# Swapping side chains on a DUF1579 minibinder

The target is a DUF1579 domain-containing protein from Chlamydiota.

Target sequence: MSVKHPFFLCPGEWLGEGKIGFSASDEELQFYTHWNILDSGDVQLGQKNVRCTQEVEMQDAADEKMFNRFHFTEIGIQSFKILLENEQIGTVFGEGIIEKDKVAWEFRGHPHIEGFEVYTLGENGEYEFHAEYISPEGYRSIINGRIWKKQYSKKS

Starting binder: MYSKETKKELKKLIKVYKKLKKEFPKEAKRLKAFVKAIAKSIKKGKPLYFEPYEAFYLKYLAKRLERKNTKDALEFASVYKKLLKIMKEEQQ

Co-folded model of the target and the binder:
Amino acid sequence: MSVKHPFFLCPGEWLGEGKIGFSASDEELQFYTHWNILDSGDVQLGQKNVRCTQEVEMQDAADEKMFNRFHFTEIGIQSFKILLENEQIGTVFGEGIIEKDKVAWEFRGHPHIEGFEVYTLGENGEYEFHAEYISPEGYRSIINGRIWKKQYSKKS
Amino acid sequence: MYSKETKKELKKLIKVYKKLKKEFPKEAKRLKAFVKAIAKSIKKGKPLYFEPYEAFYLKYLAKRLERKNTKDALEFASVYKKLLKIMKEEQQ
């Protein structure tokens, strides 16, 4: 079984885990993440649109989740536009790049948030990722982890 | 910008925070910077923005306090979540 790069081009689910650190604290928290890649139905070369959801939960507190909705648009060979919806910050727009083994995006110039995420594809078909977000007040989160595609029965 | 009721809730938060420091000093230490930021925002009448993962962390801390299930921890978590909701609405 092979995975397509970047991970959001193939419908399905990605599971993951990682650690979150904060600039104002020496505490490091462990989390699970779950991406659901949806088929938008409007995917064409040069006009591909993909909707995804991401849920994040702390490993020791599964009754509280963070929920992100992403919309990847104008997906070309090397670049794309991205929209993030989150209950805390509302809607923000960003831009992304696609490299052979790396996909990255950033949110800049918005009044409420700056941030970036980088996903690097390994030989085993998993991604290692690094993300940083910073608030206008200077609170910074630093996220590192990995995601892998959920394995389930294929139609055969 | 913030209402008089919001400023009254801030006073409750600070009062209960002092009790929380005695009862749960480790949890209080984690919350100190955020309580200060909330107080500054409300007193100055300026919005306070948390990025998504910090907002998530603040909710997580409130849940941990609720699990302590003491009067002070429940009261703090209640007022804290109320203030975070008000501040989130100001961001949108």

Every structure and binding verdict here comes from computation rather than experiment.

1. Q: In the binder, P47 grazes target E137, Y57 rests on target F22 and L29 and hydrogen-bonds to E27, and R64 forms a salt bridge with that same E27. Does P47D/Y57F/R64K make a better or worse predicted binder?

A: A worse one. F57 keeps the packing but has no hydroxyl to bond with, K64 switches to target D60, and D47 makes no lasting contact. The looser hold on target E27 may be the cost.

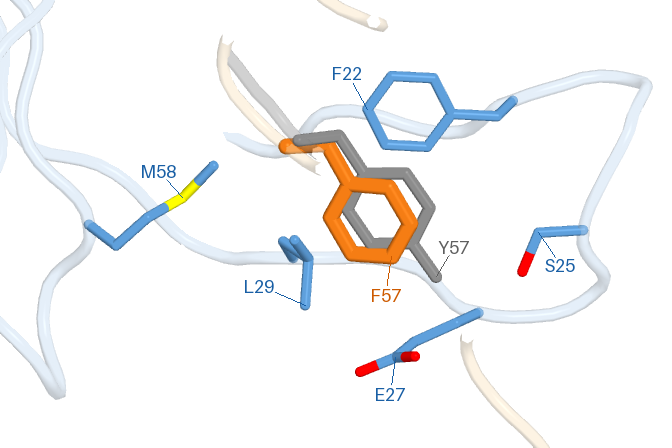
Y57F beside target F22, E27 and L29, with the old side chain gray, the new one orange and target residues blue. Each close-up shows one of several predicted models, with close polar atoms joined by dashes; a bond that most other predictions lack is treated as absent in the text.

2. Q: Binder A55, in helix 3, sits against target Q88. Does A55Y strengthen or weaken the modelled complex?

A: It strengthens it, and this mutant becomes the parent sequence. Y55 touches the same glutamine, and its ring probably covers more of it than a methyl group can.

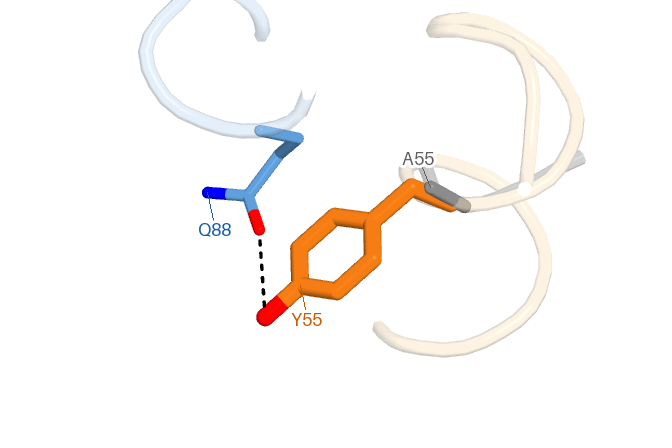
A55Y beside target Q88.

3. Q: The binder's loop residue E51 touches target I113 and Y133 and hydrogen-bonds to S141. K63 pairs with target D63, while R67 brushes target D60 and A61. Is E51R/K63R/R67Q a predicted upgrade or downgrade?

A: A steep downgrade, with no reliable bound structure. A long, positive arginine may fit poorly at 51, though the other swaps could contribute.

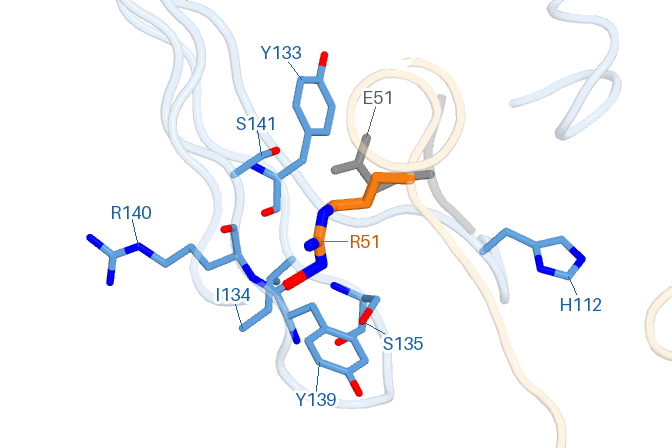
E51R among target Y133, S135, Y139 and S141.

4. Q: Binder K40 skims target E137, Y57 hydrogen-bonds to target S25 and E27 while covering F22 and L29, and K59 pairs with target E64. Should we expect better or worse binding from K40H/Y57K/K59F?

A: Far worse, and the model cannot place the binder with confidence. Giving up both an aromatic anchor and a salt bridge is a plausible cause.

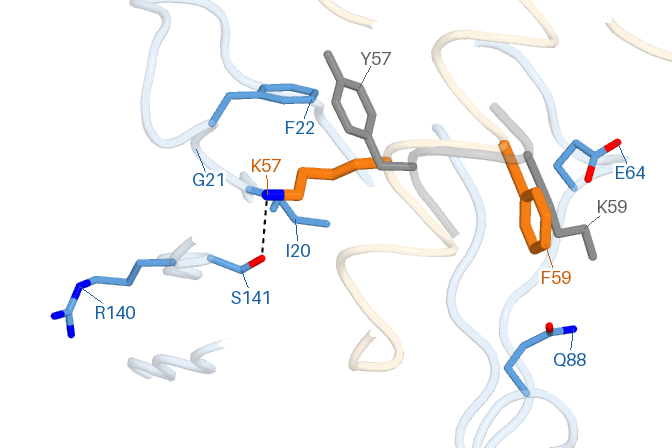
Y57K and K59F, with target F22, E64 and Q88.

5. Q: Binder Y49 lies against target H112 and P136, P52 against target N86, I89 and I113, and K63 pairs with target D63. Does Y49E/P52A/K63I tighten or loosen the predicted complex?

A: It loosens it greatly, leaving no trustworthy binding mode. The swaps remove a ring, a rigid proline and a charge pair, and any of these might matter.

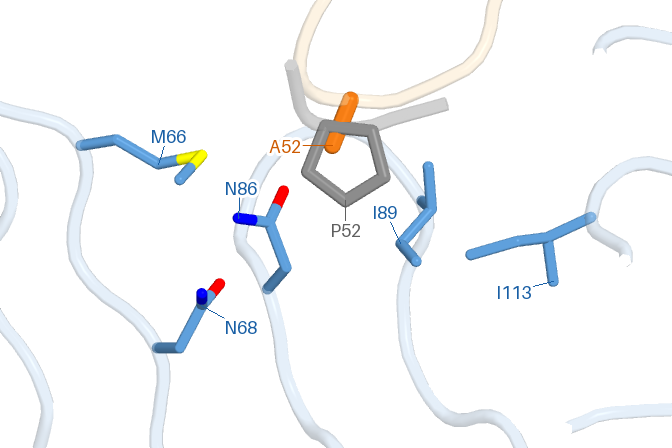
P52A, overlaid on the parent sequence's pose, near target N86, I89 and I113.

6. Q: Binder Y55 leans on target Q88, while A37 and D72 have no stable partner on the target. For modelled binding, is A37S/Y55P/D72A a step up or down?

A: A long step down, with no convincing docked arrangement. Proline is the likeliest culprit, since it removes the helpful ring and lacks the backbone NH that helices use for hydrogen bonding.

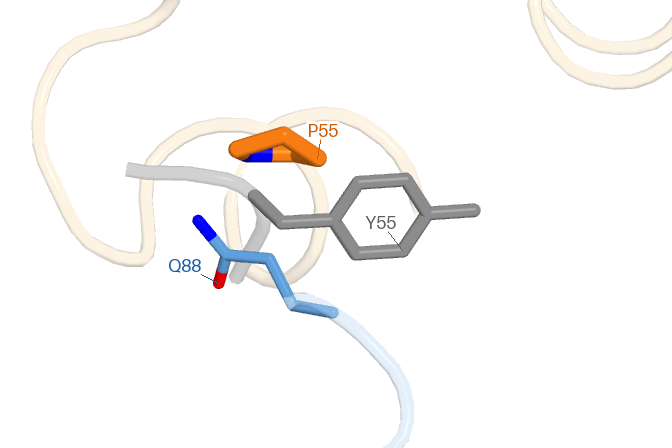
Y55P next to target Q88.

7. Q: Binder F34 and S78 make no consistent target contact, while E51 meets target I113, Y133 and S141. Does F34Y/E51P/S78A give a better or worse predicted binder?

A: A better one, and all three swaps enter the parent sequence. Y34 reaches target A24 and Y139. P51 gives up the S141 hydrogen bond but nestles against target I113, Y133, I134, S135 and Y139, and the backbone of binder Y49 now bonds to target S135. A78 stays clear. Proline may stiffen the loop in a useful shape, but it shares the credit.

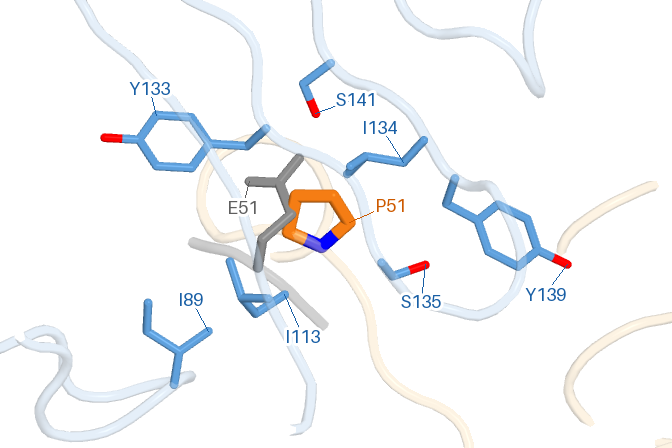
E51P among target I113, Y133, I134, S135 and Y139.

8. Q: Binder E54, in helix 3, touches target F22 and hydrogen-bonds to S141. Does E54L strengthen or weaken the computed complex?

A: It weakens it. L54 contacts target F22 and Y139 without the hydrogen bond, and binder Y55 slips off target Q88. Despite the nearby rings, this position seems to prefer an acid to a greasy side chain.

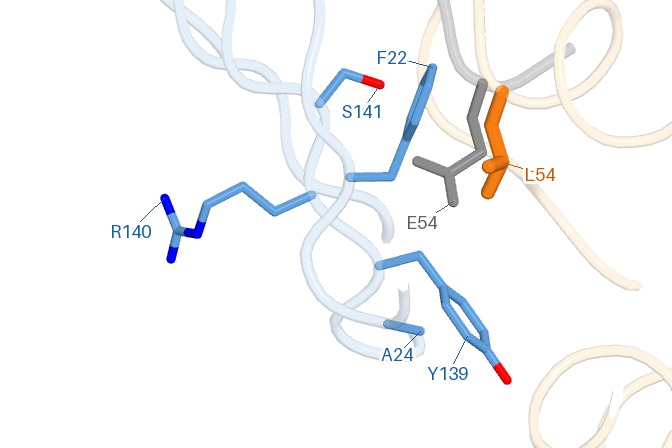
E54L near target F22, Y139 and S141.

9. Q: Binder L48 rests on target E137, Y57 spans target F22, S25, E27 and L29, and K88 forms a salt bridge with target E87. Is L48N/Y57E/K88E an upgrade or a downgrade in the predictions?

A: A major downgrade. N48 keeps its contact, but E57 loses both of tyrosine's hydrogen bonds and E88 loses the salt bridge. Both new acids replace partners of target glutamates, so repulsion is a likely factor.

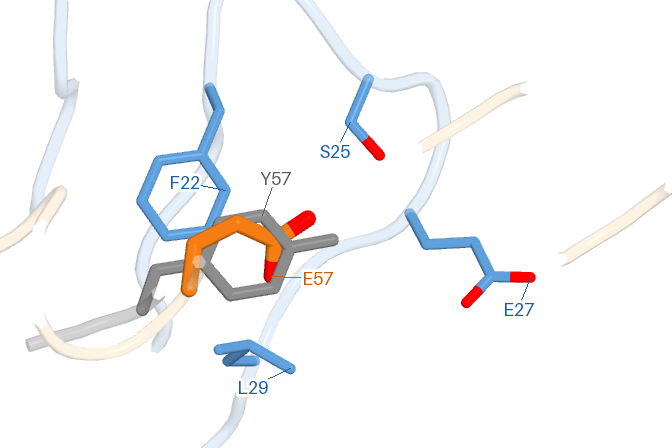
Y57E with target F22, S25, E27 and L29.

10. Q: Binder P52, at the start of helix 3, touches target I89 and Y133. Is P52R expected to bind better or worse?

A: Neither. It stays comparable, and the parent sequence keeps proline. R52 reaches target M66, L84 and N86, hydrogen-bonds to N68 and Y133, and forms a salt bridge with E117. The price of burying a flexible, charged chain may cancel those gains.

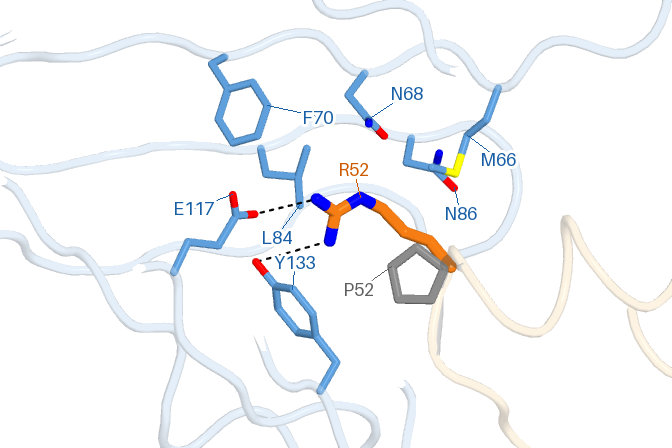
R52 of the P52R mutant among target M66, N68, E117 and Y133.

11. Q: Binder R30 pairs with target D26 and E27, Y34 touches target A24 and Y139, and Y53 sits among target I20, V56, M66, Y133 and I143. Does R30D/Y34W/Y53R firm up or weaken the modelled complex?

A: It weakens it severely, and no dependable structure emerges. D30 would face two acids and R53 would bring charge into a hydrophobic pocket, so either could be responsible. The effect of W34 is unclear.

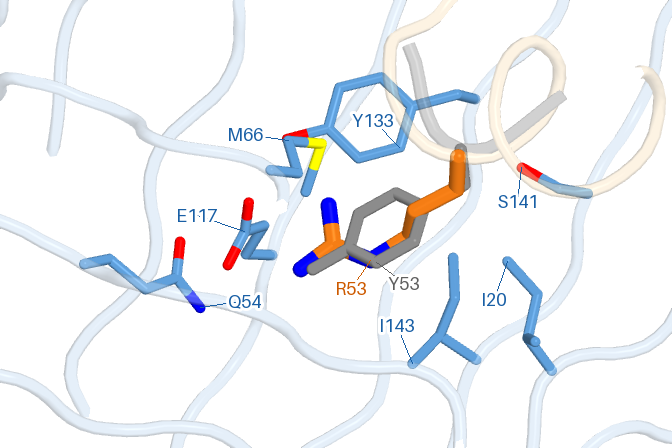
Y53R with target I20, M66, Y133 and I143.

12. Q: Binder E54 contacts target F22 and S141, F56 lies across target V56, E57, M58 and E64 through M66, and L61 grazes target E27. Is E54P/F56Y/L61H a predicted gain or loss?

A: A large loss. P54 touches only target Y139, Y56 leaves target V56 through M58, and H61 remains peripheral. Proline may disturb the helix, and the extra hydroxyl at 56 may suit that greasy patch poorly.

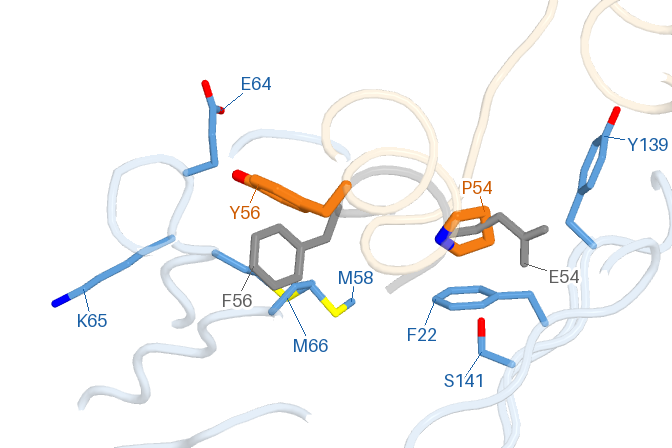
F56Y and E54P near target F22, M58, M66 and Y139.

13. Q: Binder Y49 hydrogen-bonds to target H112 and, through its backbone, to S135. F50 rests on target Y139, and P52 on target I89 and Y133. Does Y49M/F50H/P52A make a better or worse binder in the model?

A: A much worse one. M49 still touches target H112 but loses both bonds, H50 stays on target Y139, and A52 keeps only target I89. Together, the swaps probably unseat the loop.

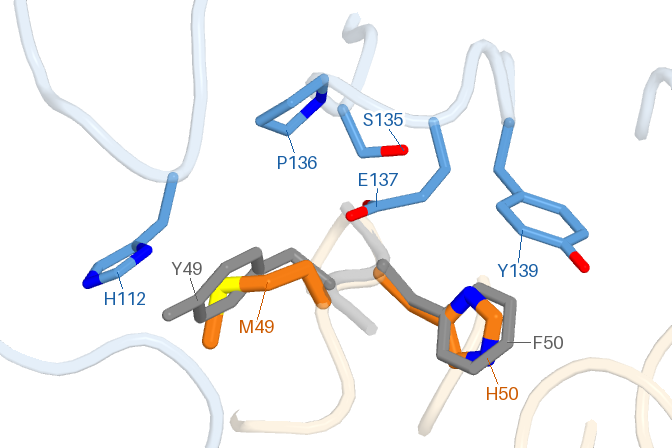
Y49M and F50H beside target H112, S135 and Y139.

14. Q: Binder Y57 hydrogen-bonds to target S25 and E27, R64 also pairs with that glutamate, and R67 brushes target D60 and A61. Does Y57W/R64K/R67G strengthen or weaken predicted binding?

A: It weakens it. W57 covers target F22, E27 and L29 without the hydrogen bonds, while K64 and G67 hold no lasting contact. As in the first mutant, a ring alone seems unable to replace the polar grip on target E27.

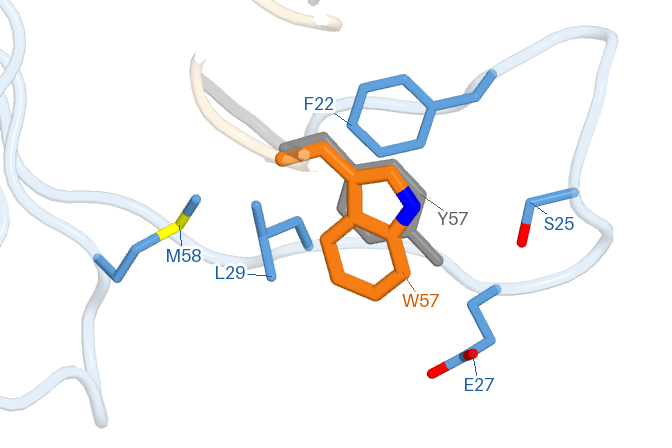
Y57W with target F22, S25, E27 and L29.

15. Q: Binder A37 just reaches target Y139, E54 meets target F22 and S141, and F56 covers the patch around target V56, M58 and M66. Is A37S/E54D/F56L a computed upgrade or downgrade?

A: An upgrade, and the parent sequence takes all three. S37 hydrogen-bonds to target Y139, as does the backbone of binder A33. L56 keeps the hydrophobic contacts. D54 stays on target F22 without bonding to S141, so that bond appears dispensable. The firmer hold on target Y139 may explain the gain, though no swap is tested alone.

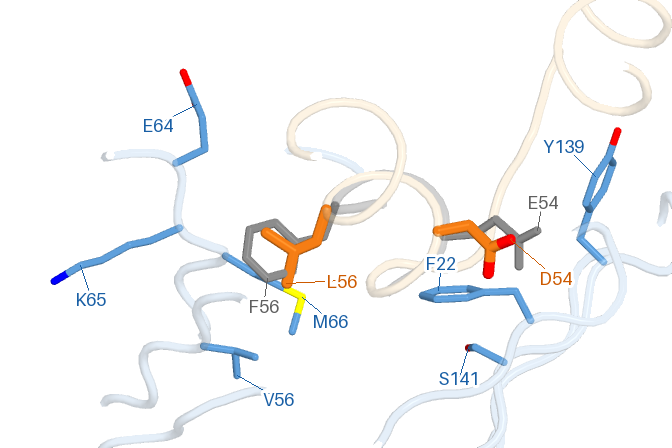
F56L and E54D near target F22, V56, M66 and Y139.

16. Q: Binder S37 hydrogen-bonds to target Y139, D54 touches target F22, and K88 bonds to the backbone of target E87. Is S37N/D54N/K88Q predicted to bind better or worse?

A: Worse. N37 and N54 keep the same partners, Q88 of the binder bonds to the backbone of target Q88, and binder A33 and Y34 each lose a packing contact. These modest shifts give no clear explanation, although losing the charge at 54 would fit the E54L result.

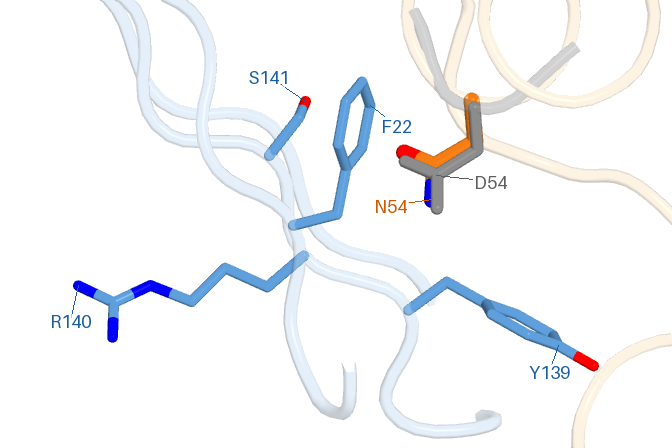
D54N beside target F22, Y139 and S141.

17. Q: Binder P51 nestles against target I113, Y133 through S135, and Y139. Y53 fills the pocket around target I20, M66 and I143, and R67 bonds to the backbone of target D60. Does P51W/Y53V/R67E strengthen or weaken the modelled complex?

A: It weakens it sharply. W51 finds new partners in target I89, F107 and E114, but V53 retains only target M66, and E67 loses its hold. An underfilled pocket and a crowded loop are plausible causes.

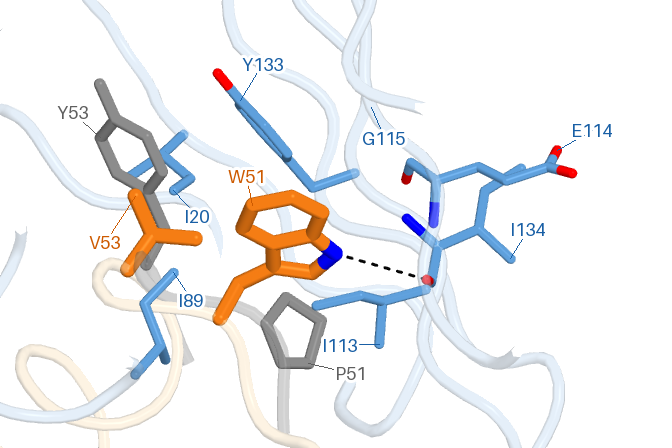
P51W and Y53V among target I20, I89, I113 and Y133.

The best design is mutant 15, which carries F34Y/A37S/E51P/E54D/A55Y/F56L/S78A. It is predicted to bind far better than the starting binder, with a confidently modelled interface.

Final binder: MYSKETKKELKKLIKVYKKLKKEFPKEAKRLKAYVKSIAKSIKKGKPLYFPPYDYLYLKYLAKRLERKNTKDALEFAAVYKKLLKIMKEEQQ

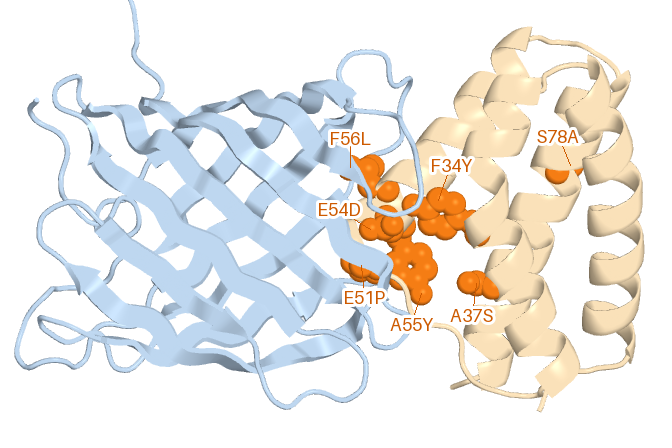
The final complex, with the target pale blue, the binder pale orange and side chains that differ from the start as orange spheres.

So what does this target want? Most swaps come in groups, which makes individual preferences tentative, but the predictions favor a hydrophobic face on the binder's helix 3. Y53 fills the pocket at target I20, M66, Y133 and I143, L56 covers target V56 and M58, and Y60 rests on target L29 and M58. Y57 supplies both a ring and a hydroxyl for the stretch from target F22 to L29. Y55, against target Q88, is the one improvement shown in isolation. Position 54 does best with an acid.

In the preceding binder loop, the predictions favor aromatic residues at 49 and 50 and a compact proline at 51, while 52 accepts proline or arginine. From helix 2, Y34 and S37 help enclose target Y139. Around the rim, binder R30 and R64 meet the target's D26/E27 patch, and K63 meets target D63.

The predictions argue against acids facing those target acids, proline at binder 54 or 55, bulky residues at 51, and giving up the tyrosines at 49, 53 or 57. Extra contacts alone, as P52R shows, need not improve predicted binding.